# Designing an antibody Fv against a BPSL0067 family protein

The target is a BPSL0067 family protein from Neptunomonas phycophila.

Target sequence: MSDGHFVYTKVKSLEGKPKVFGGQCAGLVQWYTKVGKADTWREGIQVRGNASEIVSGTAVATFENGVYPNRSHGNHAALYISQDSQGIWVMDQWTSKPSISKRKMLFRGKNSDGSFVDPSNNGDALSVIIHE

Starting Fv, numbered sequentially along each chain: VH: EVQLQESGPSLVKPSQTLSLTCSVTGDSVTNDEWSWIRKFPGNKLEYMGYIDEHGDTGYHPSLKSRISITRDTSKNQYYLQLNSVTTEDTATYYCASLSLGVWGAGTTVTVSS VL: DIVLTQSPATLSVTPGDSVSLSCRASQSIILTLHWYQQKSHESPRLLIKYAKTLISGIPSRFSGSGSGTDFTLSINSVETEDFGMYFCQQSDDTIDTFGGGTKLEIK

Here is the predicted structure of the unmutated complex.
């Protein structure tokens, strides 16, 4: 269930702390977990609807074709906290965010072409990070 | 394989500071989260606190005013300091990696005048 | 603090019996419950992590179940080496807590 998942169990203690590892979103999960370089990340189970298999502190990200996109926007990585019927609570950071803090990524569905609406702000786009 | 071993005094007088050392072998002390746990007479376990891979700590609220957990990366050790002890601090003290499920053998500390 | 309540406090059984040990959390901890065995004069030994994941090297007669607030450790056909103390531990919050333990003893 949590086999092959990368977990930082103290995730809730991060609220309000200074950003780490360059301050980009991937840096948070790379600093606090053993996920390694983003080019080694593969898509695991989708977060939405799988709360019974995903513990707090699990590293999650947006994926395209099973891999984390190597580009400057339209992707995201975070530490999972919990979910409800409206969205997924995550602990995250990004360059312009003042500090590490939690936020709720609402479920926003897909575009007509099947891609996720605004993946970096859409809870539907989150899957667990695994390796090969 | 990771192994943990506690060392320190077996007897401490009330109002003094209890100081314990955990020696880590088989991995670097910077590669995991390390904890101190104690077992009271009567078999109750209490999680005292931790130090993580980055040197950040967290402590049980009832101990926060008198506990300190530190590490020395050059010696591959981490430490417990518990100030102002009373007889209620008499326990077996364990160092552990709860993420790995690895515990030291434990060291029994009696607080007595 | 999240309180873990283990029951029963003591189980007296004959080798070959199958048993279930209960751990109840004061609030939902989803799956972040772990089971340990501690024999006399030994350190705790991790058996099950995340409610139901058996640790490598632990005999398959041990299994875990449950989620949320109610968790069970099951031992199918108790063997003589299984007698001792069993603790549950949660890691859902910043500060972990332990249950009071169940003593498994020979009848």

All structures and binding outcomes here are computed, not measured.

## Variant 1

Heavy histidine 54 to lysine, with light leucine 31 to methionine, is predicted to fall far short of the starting design, our first incumbent. Heavy His54 in CDR-H2 lies against target Trp31 and Tyr32 and hydrogen-bonds to that tryptophan's backbone, while light Leu31 in CDR-L1 meets target Ser52 and Glu53. The variant yields no reliable complex, so neither swap can be singled out.

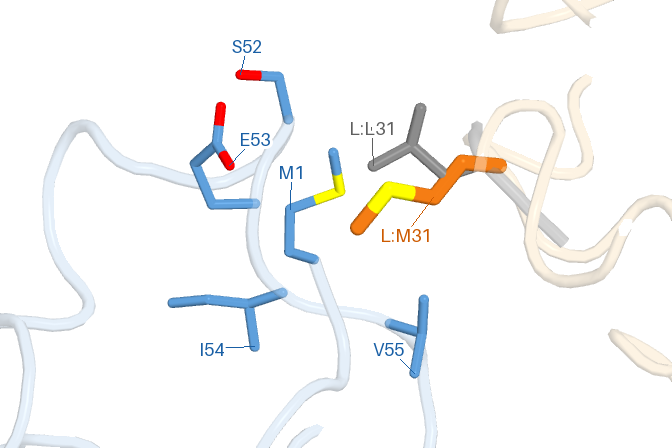
Light leucine 31 (gray) to methionine (orange), with target residues including Ser52 and Glu53 in blue. In every panel, a dashed line is a polar contact in that particular model; the text counts only contacts that most of the models share.

## Variant 2

With light aspartate 93 to asparagine and light threonine 94 to glutamine, the modelled interaction suffers badly. In CDR-L3, light Asp93 only grazes target Lys10, whereas light Thr94 hydrogen-bonds to it through the backbone. Glutamine could in principle keep that bond, and without a dependable structure the loss is unexplained.

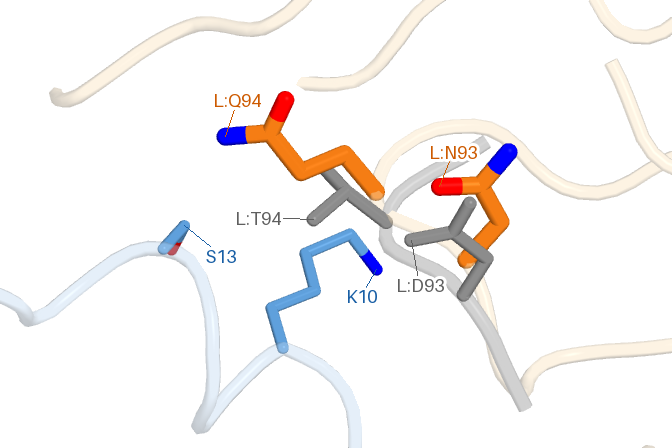
Light aspartate 93 to asparagine and threonine 94 to glutamine, near target Lys10 and Ser13.

## Variant 3

If the binder takes heavy glutamate 53 to leucine, the complex is expected to be more stable. The CDR-H2 glutamate hardly reaches target Tyr32 and Lys34, but leucine settles against target Tyr8, and heavy Glu33 gains a hydrogen bond to target Thr9. A nonpolar side chain probably suits the aromatic ring better than a poorly paired charge. This becomes the incumbent.

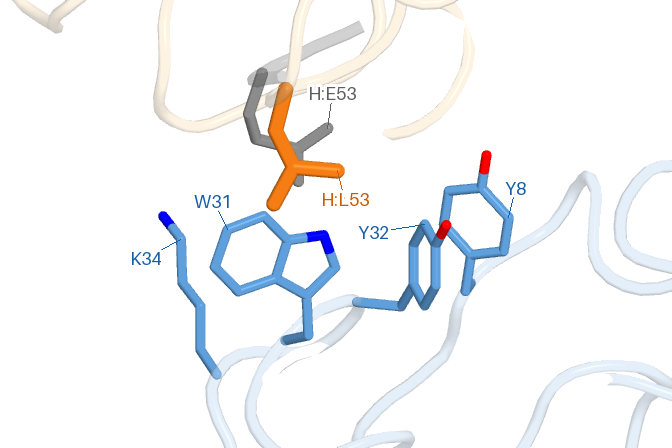
Heavy glutamate 53 to leucine, with target Tyr8, Tyr32 and Lys34.

## Variant 4

Light leucine 31 to tyrosine, with light tyrosine 50 to phenylalanine, is predicted to underperform the incumbent. Light Tyr31 keeps target Ser52 and adds target Val55, but in CDR-L2 light Phe50 loses most of the old tyrosine's packing against that valine. This may be a poor trade, though the swaps cannot be judged separately.

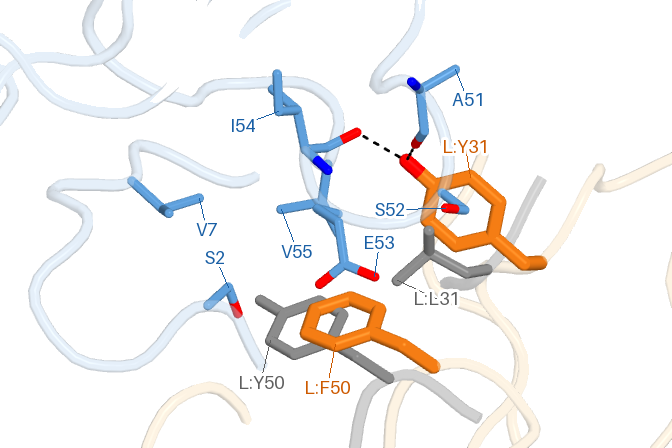
Light leucine 31 to tyrosine and tyrosine 50 to phenylalanine, around target Ser52 and Val55.

## Variant 5

With heavy tyrosine 50 to leucine, the predicted interaction suffers. This CDR-H2 position still rests against target Lys10, but heavy Glu33 loses its salt bridge and packing with the lysine, and framework heavy Tyr47 loses its hydrogen bond to it. Heavy Glu33 gains a bond to the backbone of target Thr9. The original ring may hold the lysine where its partners can reach it.

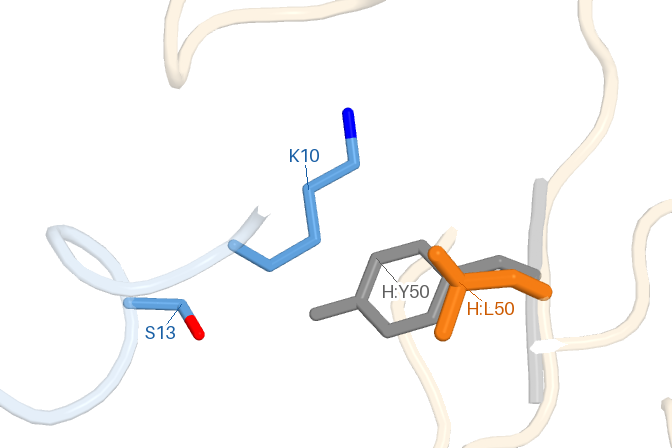
Heavy tyrosine 50 to leucine, beside target Lys10 and Ser13.

## Variant 6

Given light leucine 31 to phenylalanine and light threonine 32 to aspartate, the complex is predicted to gain stability. Light Phe31 spans target Ser52 and Val55, while light Asp32 gives up threonine's contact with that valine and just brushes target Ser56. Heavy Asn31 now bonds to target Lys34 through its side chain instead of its backbone. The ring's wider reach may help, but credit belongs to the pair. Both swaps carry forward.

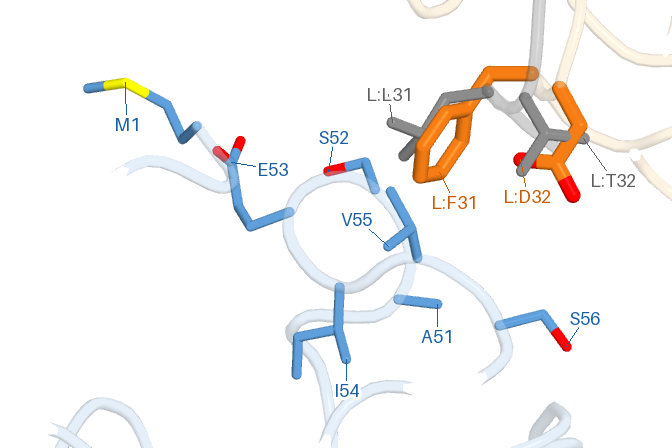
Light leucine 31 to phenylalanine and threonine 32 to aspartate, with target Ser52, Val55 and Ser56.

## Variant 7

Heavy leucine 53 to phenylalanine is predicted to trail the incumbent by a wide margin. The ring lies against target Tyr32 and Lys34 instead of target Tyr8, and heavy Asn31 is left with only a backbone bond to that lysine. New light-chain contacts with target Met1 and Ile54 do not compensate. Phenylalanine may be too bulky for leucine's niche.

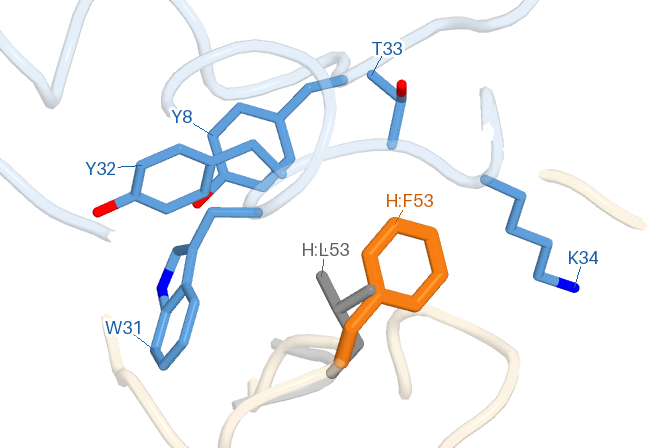
Heavy leucine 53 to phenylalanine, among target Tyr8, Tyr32 and Lys34.

## Variant 8

With light aspartate 32 to proline, the computed interaction weakens. Aspartate's contact with target Ser56 is marginal, and proline makes no lasting contact. So small a difference explains little; proline's rigid backbone may instead disturb CDR-L1.

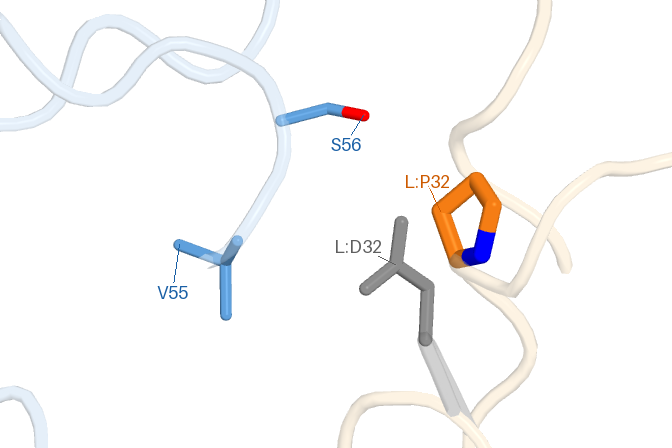
Light aspartate 32 to proline, near target Val55 and Ser56.

## Variant 9

If the binder takes heavy tyrosine 50 to proline, the complex is expected to be much less stable. The incumbent's tyrosine leans on target Lys10 and hydrogen-bonds to target Ser13. The variant cannot be placed reliably, perhaps because proline both removes the aromatic ring and strains the backbone.

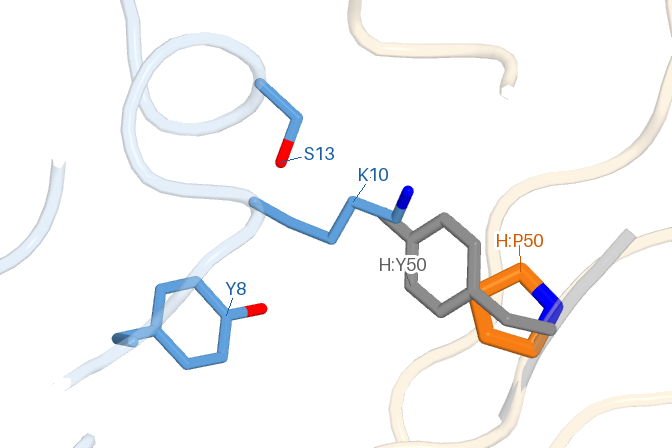
Heavy tyrosine 50 to proline, with target Tyr8, Lys10 and Ser13.

## Variant 10

Heavy asparagine 31 to valine is predicted to roughly match the incumbent, which stays. In CDR-H1, valine keeps the packing against target Lys34 but loses asparagine's hydrogen bond. That bond apparently adds little, perhaps because water can satisfy the lysine equally well.

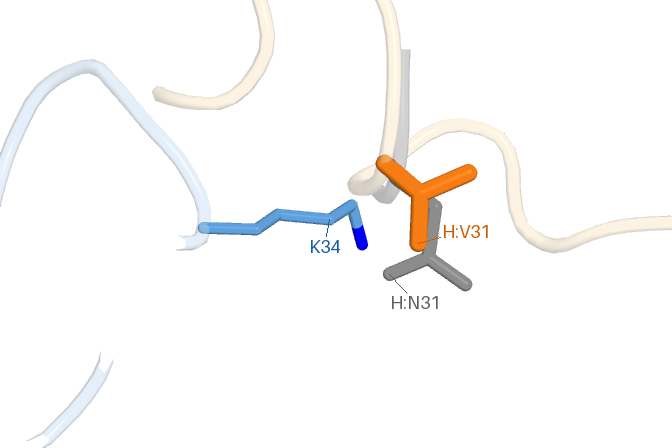
Heavy asparagine 31 to valine, beside target Lys34.

## Variant 11

With heavy tyrosine 50 to leucine and light threonine 94 to tyrosine, the modelled interaction suffers greatly. Both original residues touch target Lys10 and Ser13, and no trustworthy arrangement emerges for their replacements. Leucine alone is unfavorable in variant 5; a bulky tyrosine at the same site may add crowding.

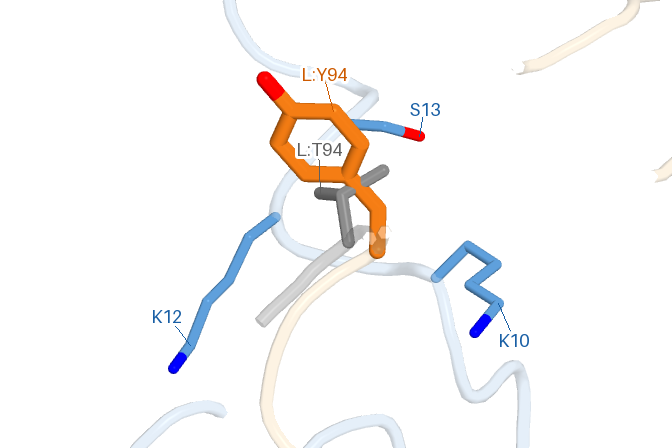
Light threonine 94 to tyrosine, with target Lys10, Lys12 and Ser13.

## Variant 12

Given heavy tyrosine 50 to serine, the complex is predicted to be far less stable. Tyrosine's contacts with target Lys10 and Ser13 give way to an uncertain structure. Serine keeps a hydroxyl, so the likely deficit is the ring's bulk and reach.

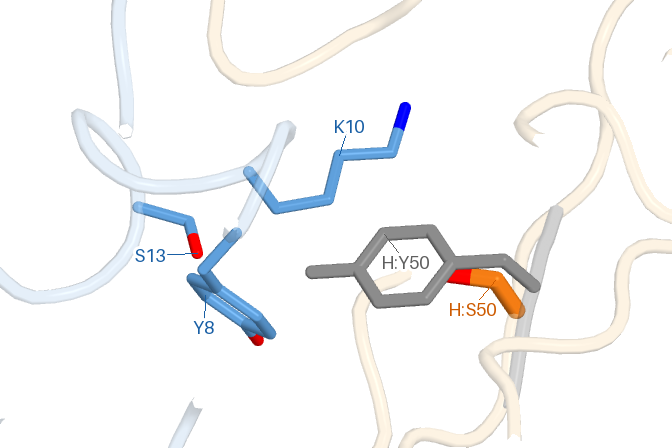
Heavy tyrosine 50 to serine, near target Tyr8, Lys10 and Ser13.

## Variant 13

Heavy histidine 54 to isoleucine, with light phenylalanine 31 to tyrosine, is predicted to fall far behind the incumbent. Isoleucine only skims target Trp31 and cannot make histidine's bond to its backbone. Light Tyr31 leaves target Ser52 and hydrogen-bonds to target His5 and the backbone of target Glu53.

Heavy Asp56 gains a salt bridge to target Lys17, but heavy Asn31 releases target Lys34 and heavy Tyr47 its bond to target Lys10. The whole interface seems to shift, and either swap could be responsible.

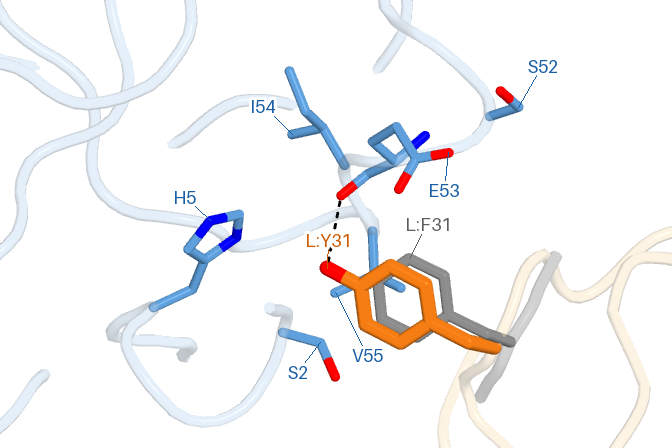
Light phenylalanine 31 to tyrosine, with the old binder overlaid on the new pose, near target His5, Ser52 and Glu53.

## Variant 14

With heavy aspartate 52 to threonine, the predicted interaction deteriorates sharply. This CDR-H2 aspartate both touches and hydrogen-bonds to target Tyr8. No credible complex is found for threonine, whose neutral, branched side chain probably cannot replace a carboxylate as the tyrosine's partner.

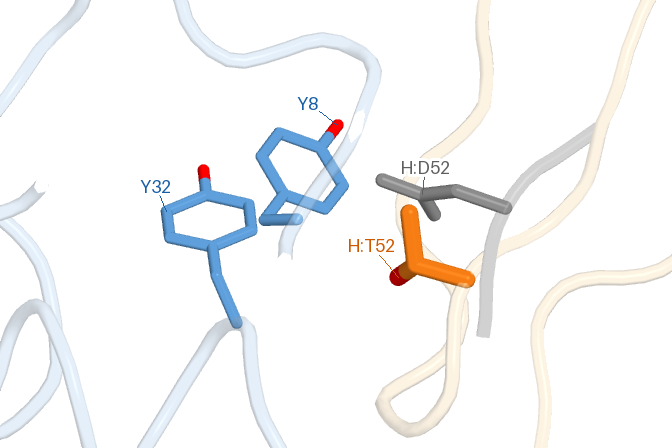
Heavy aspartate 52 to threonine, with target Tyr8 and Tyr32.

## Variant 15

If the binder takes light aspartate 92 to asparagine, the complex is expected to be more stable. In CDR-L3, the backbone bond to target Lys12 survives, and the salt bridge becomes a hydrogen bond. Light Phe31 and light Tyr50 also gain contact with target Met1. A neutral amide may cost less to pull out of water in this acidic loop. This becomes the incumbent.

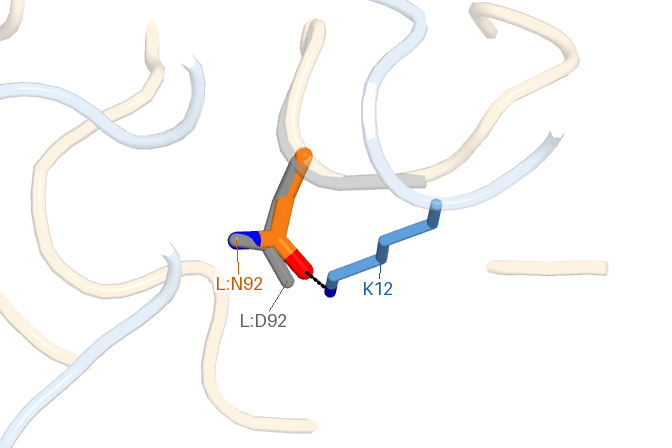
Light aspartate 92 to asparagine, beside target Lys12.

## Variant 16

Heavy tyrosine 50 to arginine is predicted to underperform the incumbent. Arginine still lies along target Lys10 and bonds to target Ser13, but heavy Glu33 loses its packing against the lysine and its bond to target Thr9. Heavy Tyr47 also loses its bond to the lysine. A flexible, positive side chain probably unsettles this network.

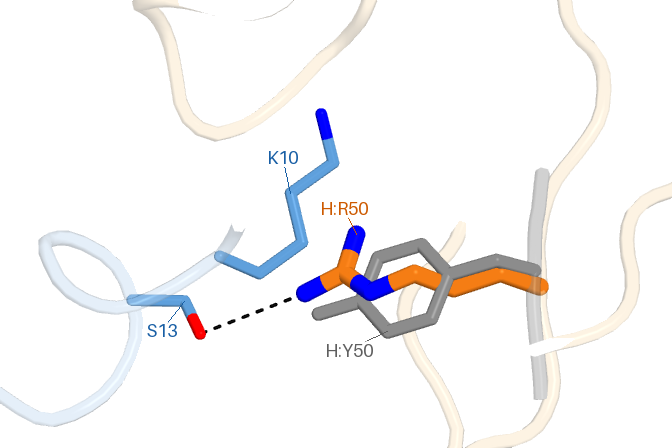
Heavy tyrosine 50 to arginine, with target Lys10 and Ser13.

## What the target wants

The best design is variant 15, predicted to bind far better than the start. It carries heavy Leu53 and light Phe31, Asp32 and Asn92.

Final Fv: VH: EVQLQESGPSLVKPSQTLSLTCSVTGDSVTNDEWSWIRKFPGNKLEYMGYIDLHGDTGYHPSLKSRISITRDTSKNQYYLQLNSVTTEDTATYYCASLSLGVWGAGTTVTVSS VL: DIVLTQSPATLSVTPGDSVSLSCRASQSIIFDLHWYQQKSHESPRLLIKYAKTLISGIPSRFSGSGSGTDFTLSINSVETEDFGMYFCQQSNDTIDTFGGGTKLEIK

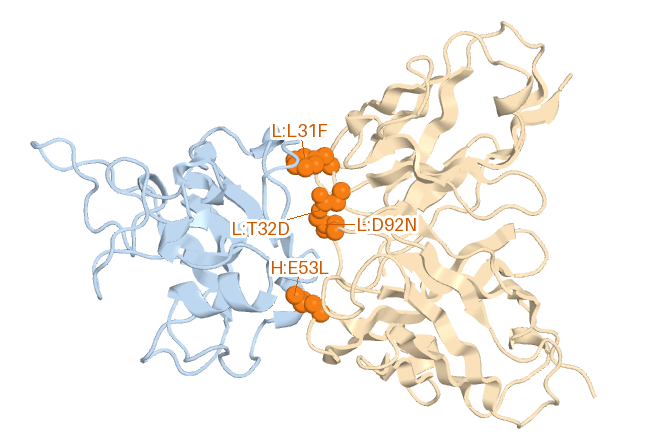
The final complex, with the target pale blue, the binder pale orange and the changed side chains as orange spheres.

The predictions favor enclosing target Lys10 with acids at heavy 33 and light 96, tyrosines at heavy 47 and 50, and the backbone of light Thr94. At target Tyr8, they favor a carboxylate at heavy 52 and a medium aliphatic side chain at heavy 53, with heavy His54 holding target Trp31 nearby. Target Lys12 is better served by an amide than an acid at light 92. Light Phe31 covers target Met1, Ser52, Ile54 and Val55, although its predicted benefit is seen only alongside light Asp32. Heavy 31 accepts asparagine or valine.

The predictions disfavor replacing heavy Tyr50, especially with serine or proline, as well as threonine at heavy 52, phenylalanine at heavy 53 and proline at light 32. Replacing heavy His54 or light Thr94, or putting tyrosine at light 31, also looks risky, though that evidence comes only from paired swaps.